Antibody variants against a Mor transcription activator domain-containing protein

The target is a bacterial Mor transcription activator domain-containing protein, possibly one domain of a longer chain.
Target sequence: MISEDLERTIRTALSSAGIAQAEHVAASIMRAIRAEFEGESIYIDRQCSARVAERNRIIARAIADNASIDRLASRFGVTARLIRMIRAQYRQGRITP
Starting antibody Fv, with residues numbered sequentially along each chain: VH: EVQLVESGGGLVQPGGSLRLSCAASGYTSNEDDTNWVRQAPGKGLEWVGDIQPLISLTNYNQNFKDRFTISRDKSKNTAYLQMNSLRAEDTAVYYCARSPDDDGRPGILEYWGQGTLVTVSS VL: DIQMTQSPSSLSASVGDRVTITCRASESIIGIYKSSMNWFQQKPGKAPKLLIYSTSTLQSGVPSRFSGSGSGTDFTLTISSLQPEDFATYYCHQWTIFSQAFGQGTKVEIK
Nothing here was tested at the bench: the structures were modelled, and each verdict on a mutation rests on how a structure prediction model rated the interface.

The first candidate carried light S36V/light I97W. It outperformed the starting design in silico and became the running best. Light Ile97, in CDR-L3, had touched only target Phe76; Trp97 reached across target Arg51, Glu54, Arg55, Ile58 and Phe76. Light Ser36, in CDR-L1, had no steady target contact, and neither did Val36. The gain therefore probably came from the broad aromatic surface of Trp97, although the two mutations were never separated. Light Phe98 moved from target Glu54 and Ile58 to Arg51.

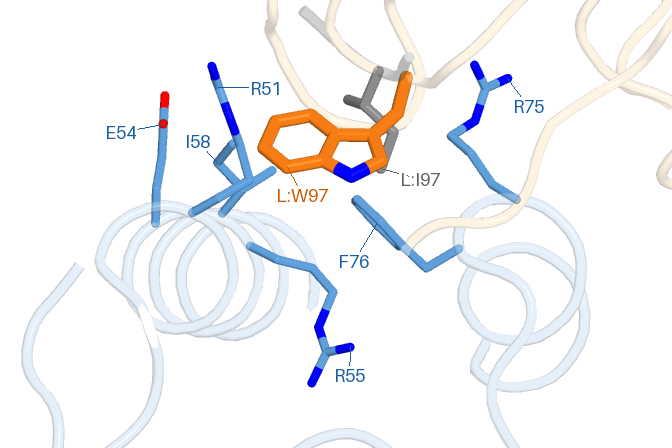
Light I97W beside target Arg51, Glu54, Arg55, Ile58, Arg75 and Phe76, with the old side chain in gray, the new one in orange and target residues in blue. Here and below, any dashes link polar atoms that lie close in one sampled model; a bond that most other predictions lack is treated as absent in the text.

Next came heavy I55W/light K34V. This pair was predicted to bind far more weakly, so the running best stood. Heavy Ile55, in CDR-H2, had packed on target Ile58, Arg75 and Phe76 while its backbone hydrogen-bonded to Arg61. In CDR-L1, the side chain of light Lys34 had hydrogen-bonded to the backbone of target Ser74 and lain against Phe76 and Gly77. The model gave no trustworthy placement for either replacement. One likely factor is that valine has no polar group with which to replace lysine's hydrogen bond.

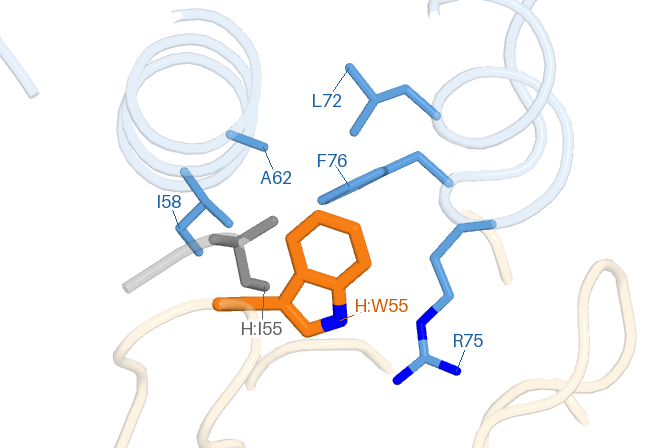
Heavy I55W, shown with target Ile58, Ala62, Leu72, Arg75 and Phe76.

Another candidate combined heavy S56N/light W97Y/light F98T. The modelled interface deteriorated badly, and none of the three was kept. Heavy Ser56, in CDR-H2, had offered a backbone hydrogen bond to target Arg61, light Trp97 had covered its five-residue patch, and light Phe98, also in CDR-L3, had packed on Arg51. With no reliable pose, the new contacts could not be read. Tyrosine is smaller than tryptophan and threonine is not aromatic, so lost packing surface is a reasonable suspicion, but the share owed to each mutation is unknown.

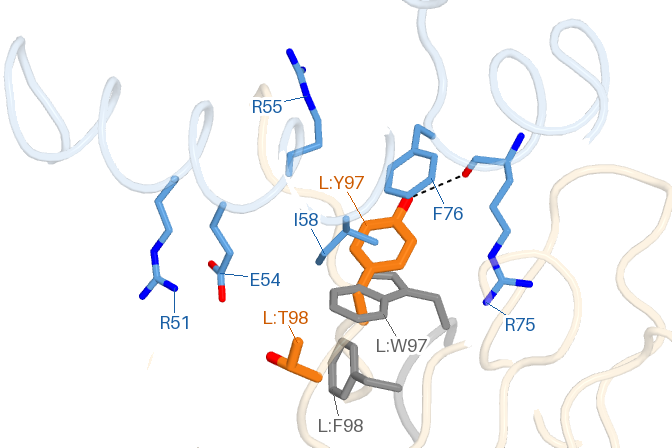
Light W97Y and light F98T near target Arg51, Glu54, Arg55, Ile58, Arg75 and Phe76.

Heavy G104L/light W97E followed. It was computed to be strongly unfavorable, leaving the running best in place. Heavy Gly104, in CDR-H3, had made a backbone hydrogen bond to target Ser74, while light Trp97 packed on Arg51, Glu54, Arg55, Ile58 and Phe76. Neither new residue was placed with confidence. Glutamate's charge might seem suited to the arginines here, but it lacks tryptophan's large nonpolar surface, which may be what this mixed patch needs.

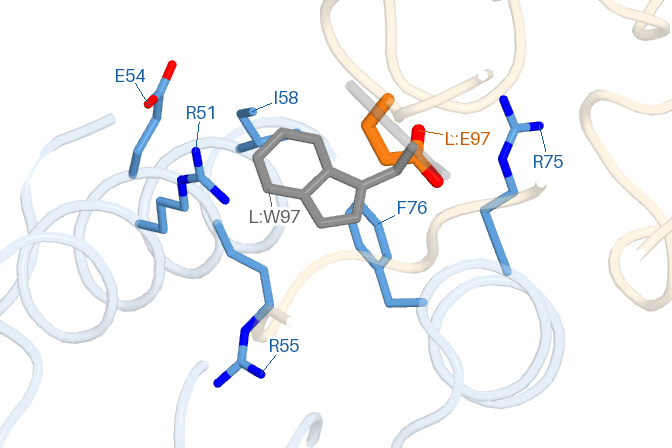
Light W97E with target Arg51, Glu54, Arg55, Ile58, Arg75 and Phe76.

The mutations in the following candidate were both in the light chain, Y33N/W97F. It underperformed the running best by a wide margin and was dropped. Light Tyr33, in CDR-L1, had packed on target Arg51, close to the area covered by Trp97. The model could not settle where Asn33 or Phe97 would lie. Both are smaller than the residues they replaced, so reduced coverage of the target is a plausible cause, though the pair cannot be untangled.

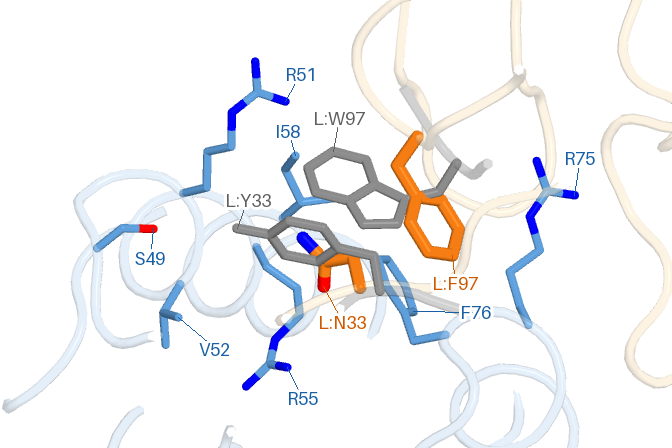
Light W97F and light Y33N around target Ser49, Arg51, Val52, Arg55, Ile58, Arg75 and Phe76.

Heavy D101E/light Y33F/light W97I was tried next. It was predicted to bind more weakly, a clear drop though not a collapse, and was not carried forward. Heavy Asp101, in CDR-H3, had formed salt bridges with target Arg71 and Arg75; Glu101 kept only the one to Arg71. Light Phe33 gained packing on Val52 and Arg55 beside Arg51. Light Ile97, however, touched only Arg75 and Phe76. The smaller side chain at light 97 may have cost more than Phe33 gained.

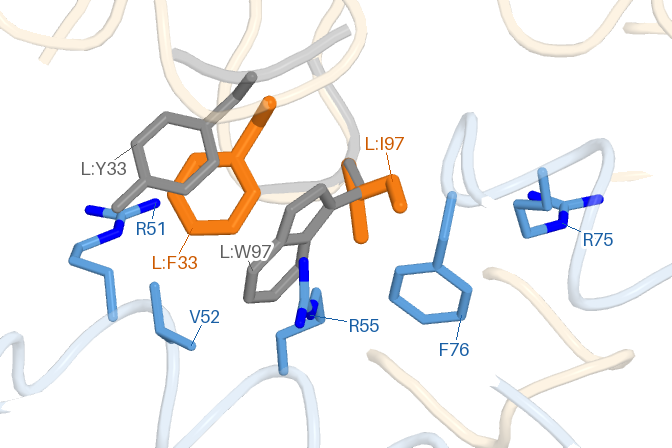
Light W97I and light Y33F at target Arg51, Val52, Arg55, Arg75 and Phe76, with the old binder laid onto the new pose.

In the heavy chain alone, L54F/P106I made up another candidate. The modelled interface improved, and both mutations entered the running best. Heavy Leu54, in CDR-H2, had packed on target Arg71, Leu72 and Arg75; Phe54 kept those contacts and added Ala67. Heavy residue 106, in CDR-H3, packed on Arg75 both as proline and as isoleucine. The larger aromatic ring at 54 is the likelier source of the gain, but P106I was not isolated. The backbone hydrogen bond from heavy Gly104 to Ser74 disappeared.

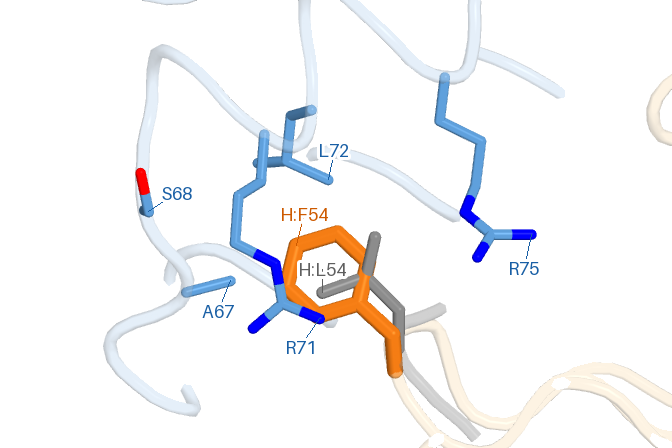
Heavy L54F against target Ala67, Ser68, Arg71, Leu72 and Arg75, with the old binder laid onto the new pose.

Heavy E31K/heavy D33G/heavy I106R then changed three positions facing arginines. This candidate was predicted to bind far more weakly, and the running best was unchanged. In CDR-H1, heavy Glu31 had made only marginal contact with target Arg71, whereas Asp33 held a salt bridge to Arg75, the residue Ile106 packed against. No dependable pose emerged. Removing negative charge and adding positive charge beside arginines would be expected to cause repulsion, though the three effects remain merged.

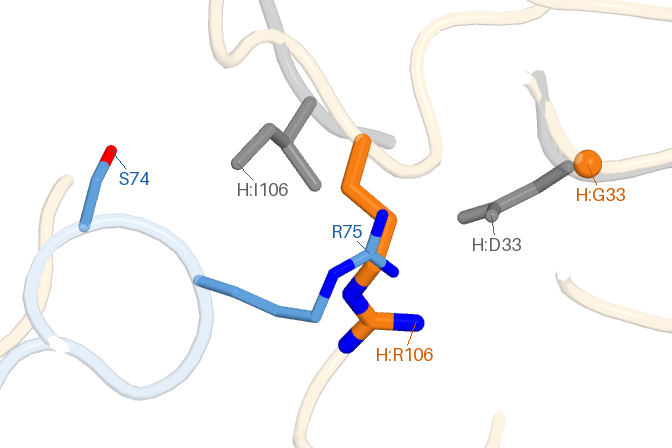
Heavy I106R and heavy D33G by target Ser74 and Arg75, with the variant laid onto the earlier design's pose.

The next candidate held heavy F54I/heavy D103P. It fell far short of the running best in silico and was set aside. Ile54 lost Phe54's contacts with target Ala67 and Leu72, keeping Arg71 and Arg75. Heavy Asp103, in CDR-H3, had only grazed Ser74; Pro103 packed on Ser74 and Gly77. The whole pose shifted, and heavy Ile55 exchanged Ile58 and Arg75 for Ala62. Isoleucine's smaller, non-aromatic side chain may have held this surface less well, but the proline could also have contributed.

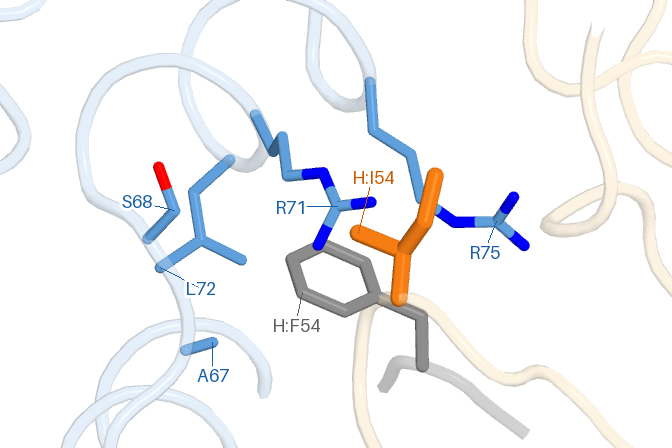
Heavy F54I with target Ala67, Ser68, Arg71, Leu72 and Arg75.

Heavy S56G/light W97I revisited two earlier positions. It was computed to be highly unfavorable, and neither mutation was retained. The backbone hydrogen bond from heavy 56 to target Arg61 was lost, with Gly56 only brushing that residue. Light Ile97 again reached just Arg75 and Phe76. The pose moved, and light Lys34 no longer packed on Phe76. Loss of tryptophan's surface is a likely contributor; how much the glycine added is unclear.

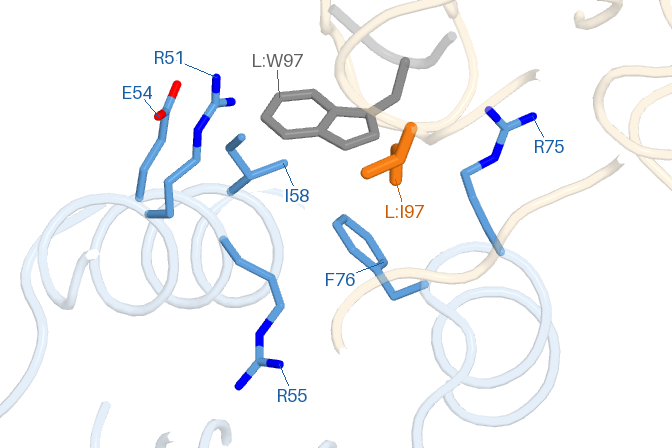
Light W97I at target Arg51, Glu54, Arg55, Ile58, Arg75 and Phe76.

Light K34R/light W97P came after that. The modelled interface deteriorated sharply, so the running best held. Arg34 actually gained contacts: it hydrogen-bonded to target Ser74 and its backbone, packed on Arg75 and Phe76, and formed a backbone-to-backbone hydrogen bond with Phe76. Pro97, by contrast, touched only Phe76, and the pose shifted. The small proline probably could not cover tryptophan's patch, and the extra bonds at 34 did not make up for the overall loss.

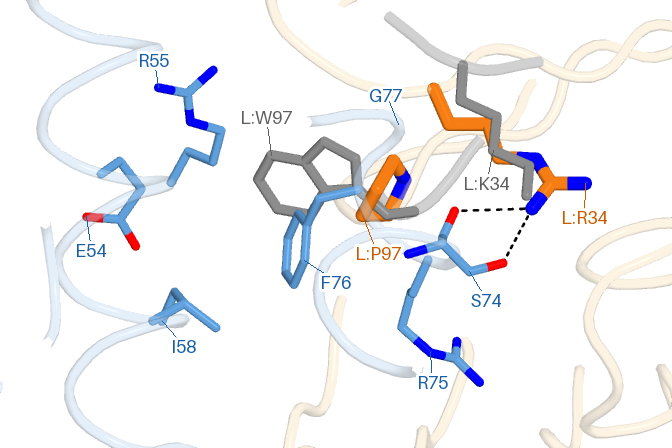
Light K34R and light W97P near target Glu54, Arg55, Ile58, Ser74, Arg75, Phe76 and Gly77.

Heavy F54P/heavy D101N was another pairing. It was predicted to bind much more weakly and was discarded. Phe54 had packed on target Ala67, Arg71, Leu72 and Arg75, and Asp101 had bridged Arg71 and Arg75. Neither replacement was confidently placed. Proline offers less surface than phenylalanine and no aromatic ring, which may explain part of the fall; the role of Asn101 cannot be judged.

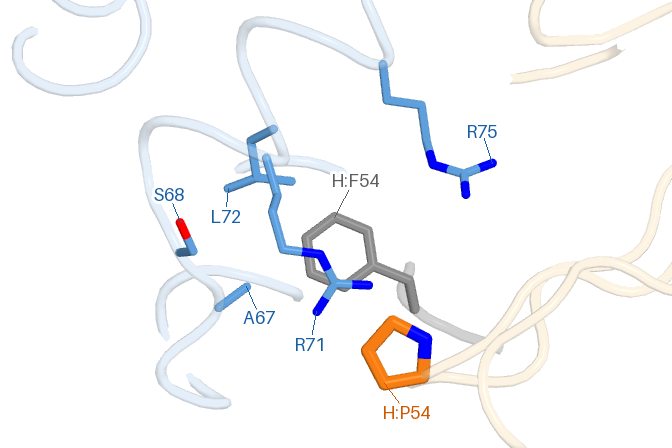
Heavy F54P facing target Ala67, Ser68, Arg71, Leu72 and Arg75, with the variant laid onto the earlier design's pose.

Light Y33L/light W97N returned to the light chain. It underperformed heavily in silico, and the running best stayed. Leu33 packed on target Arg51 and Arg55, one residue more than Tyr33 had touched, but Asn97 retained only Phe76 from tryptophan's patch. New contacts from heavy Asp103 to Ser74 and from light Phe98 to Glu54 and Arg55 did not rescue it. A small polar side chain at 97 is a likely weakness.

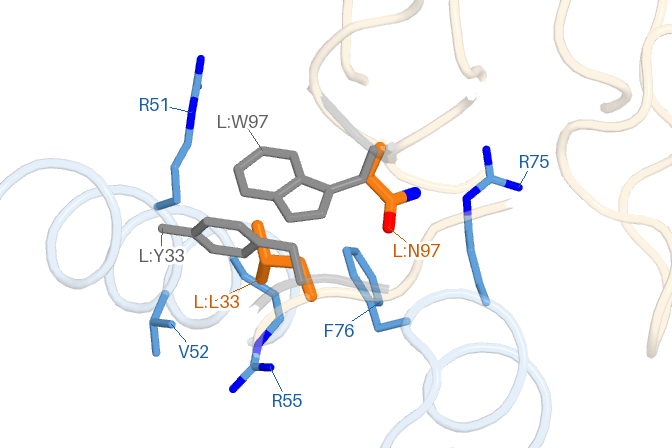
Light W97N and light Y33L with target Arg51, Val52, Arg55, Arg75 and Phe76, with the old binder laid onto the new pose.

Three mutations made up the candidate heavy D33Y/light K34D/light W97H. It was computed to be strongly unfavorable and went no further. It replaced the residues behind the salt bridge to target Arg75, the side-chain hydrogen bond to the Ser74 backbone, and the broad packing around Arg51 and Ile58. None of the new side chains had a reliable position. Losing the negative charge opposite Arg75 probably hurt, but the contacts cannot apportion the damage.

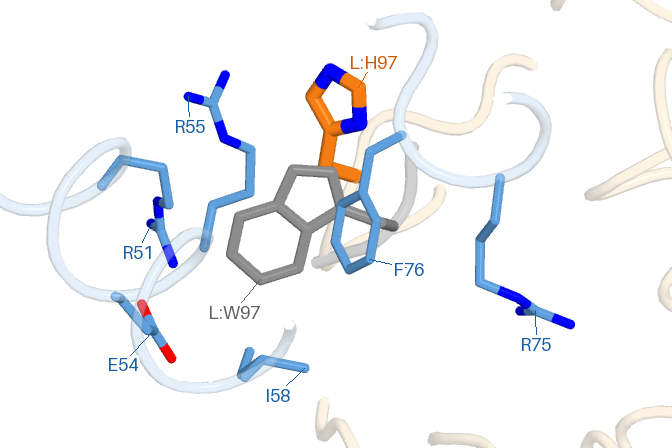
Light W97H by target Arg51, Glu54, Arg55, Ile58, Arg75 and Phe76, with the variant laid onto the earlier design's pose.

Heavy F54D/light I30K was built on the same running best. It was predicted to bind far more weakly, and both changes were abandoned. Light Ile30, in CDR-L1, had no steady target contact, while heavy Phe54 packed on target Ala67, Arg71, Leu72 and Arg75. The model found no convincing pose. Aspartate could suit the arginines, but it is small and charged, a poor expected match for Ala67 and Leu72.

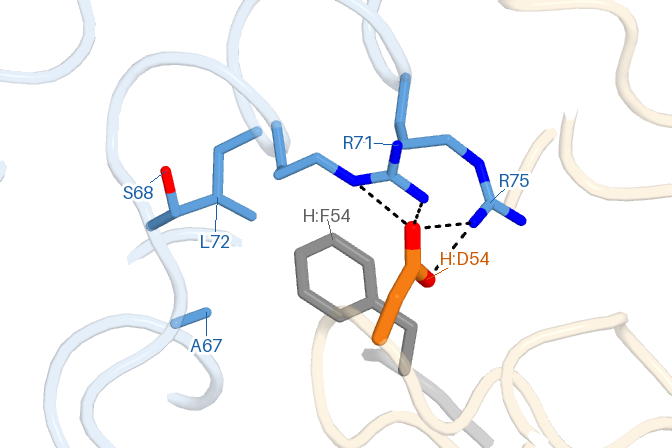
Heavy F54D at target Ala67, Ser68, Arg71, Leu72 and Arg75.

Heavy L57I/heavy D101S/light Y33W was also assessed. It outperformed the running best in silico and replaced it. Heavy residue 57, in CDR-H2, packed on target Ile58 before and after. Ser101 exchanged two salt bridges for one hydrogen bond to Arg71, while Trp33 kept Arg51 and added Val52. The larger aromatic surface at light 33 may have helped, but no mutation was tested alone.

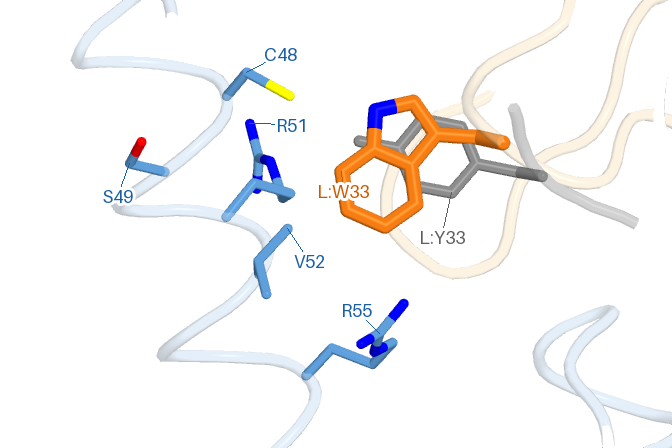
Light Y33W beside target Cys48, Ser49, Arg51, Val52 and Arg55.

That candidate was the overall best, predicted to bind far more tightly than the starting design. It carries heavy L54F/L57I/D101S/P106I and light Y33W/S36V/I97W.
Final design: VH: EVQLVESGGGLVQPGGSLRLSCAASGYTSNEDDTNWVRQAPGKGLEWVGDIQPFISITNYNQNFKDRFTISRDKSKNTAYLQMNSLRAEDTAVYYCARSPSDDGRIGILEYWGQGTLVTVSS VL: DIQMTQSPSSLSASVGDRVTITCRASESIIGIWKSVMNWFQQKPGKAPKLLIYSTSTLQSGVPSRFSGSGSGTDFTLTISSLQPEDFATYYCHQWTWFSQAFGQGTKVEIK

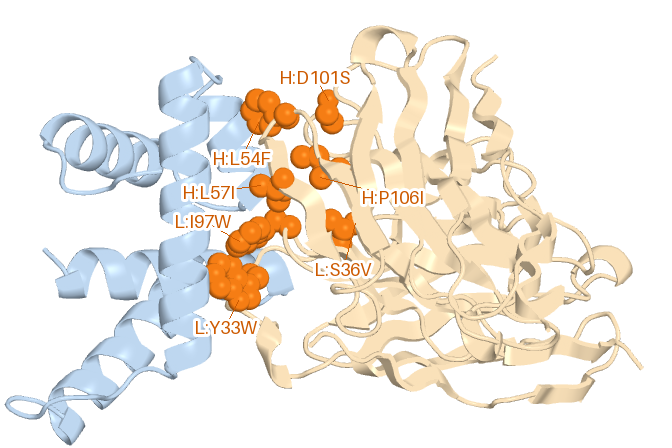
The whole final complex, with the target in pale blue, the binder in pale orange and the side chains that differ from the start as orange spheres.

The predictions favor a binder that meets this arginine-rich surface with broad aromatic side chains and a few well-placed polar ones. Light 97 is the clearest case: tryptophan spans target Arg51 to Phe76, and every replacement tried there scored lower, though always alongside other mutations. Heavy 54 favors phenylalanine over Ala67, Arg71, Leu72 and Arg75; isoleucine, proline and aspartate all appeared in weaker candidates. Light 33 seems to accept tryptophan against Arg51 and Val52, with less certainty.

Acidic residues at heavy 31 and 33 suit Arg71 and Arg75, and positive charge nearby is best avoided. Heavy 101 is more forgiving, since serine was accepted there. Light Lys34 is worth keeping for its bond to the Ser74 backbone, as are heavy Ile55 and Ser56, whose backbones hold Arg61. Heavy 57 and 106 favor nonpolar side chains, against Ile58 and Arg75 respectively. Because mutations were nearly always combined, these preferences are best treated as predictions to be tested one at a time.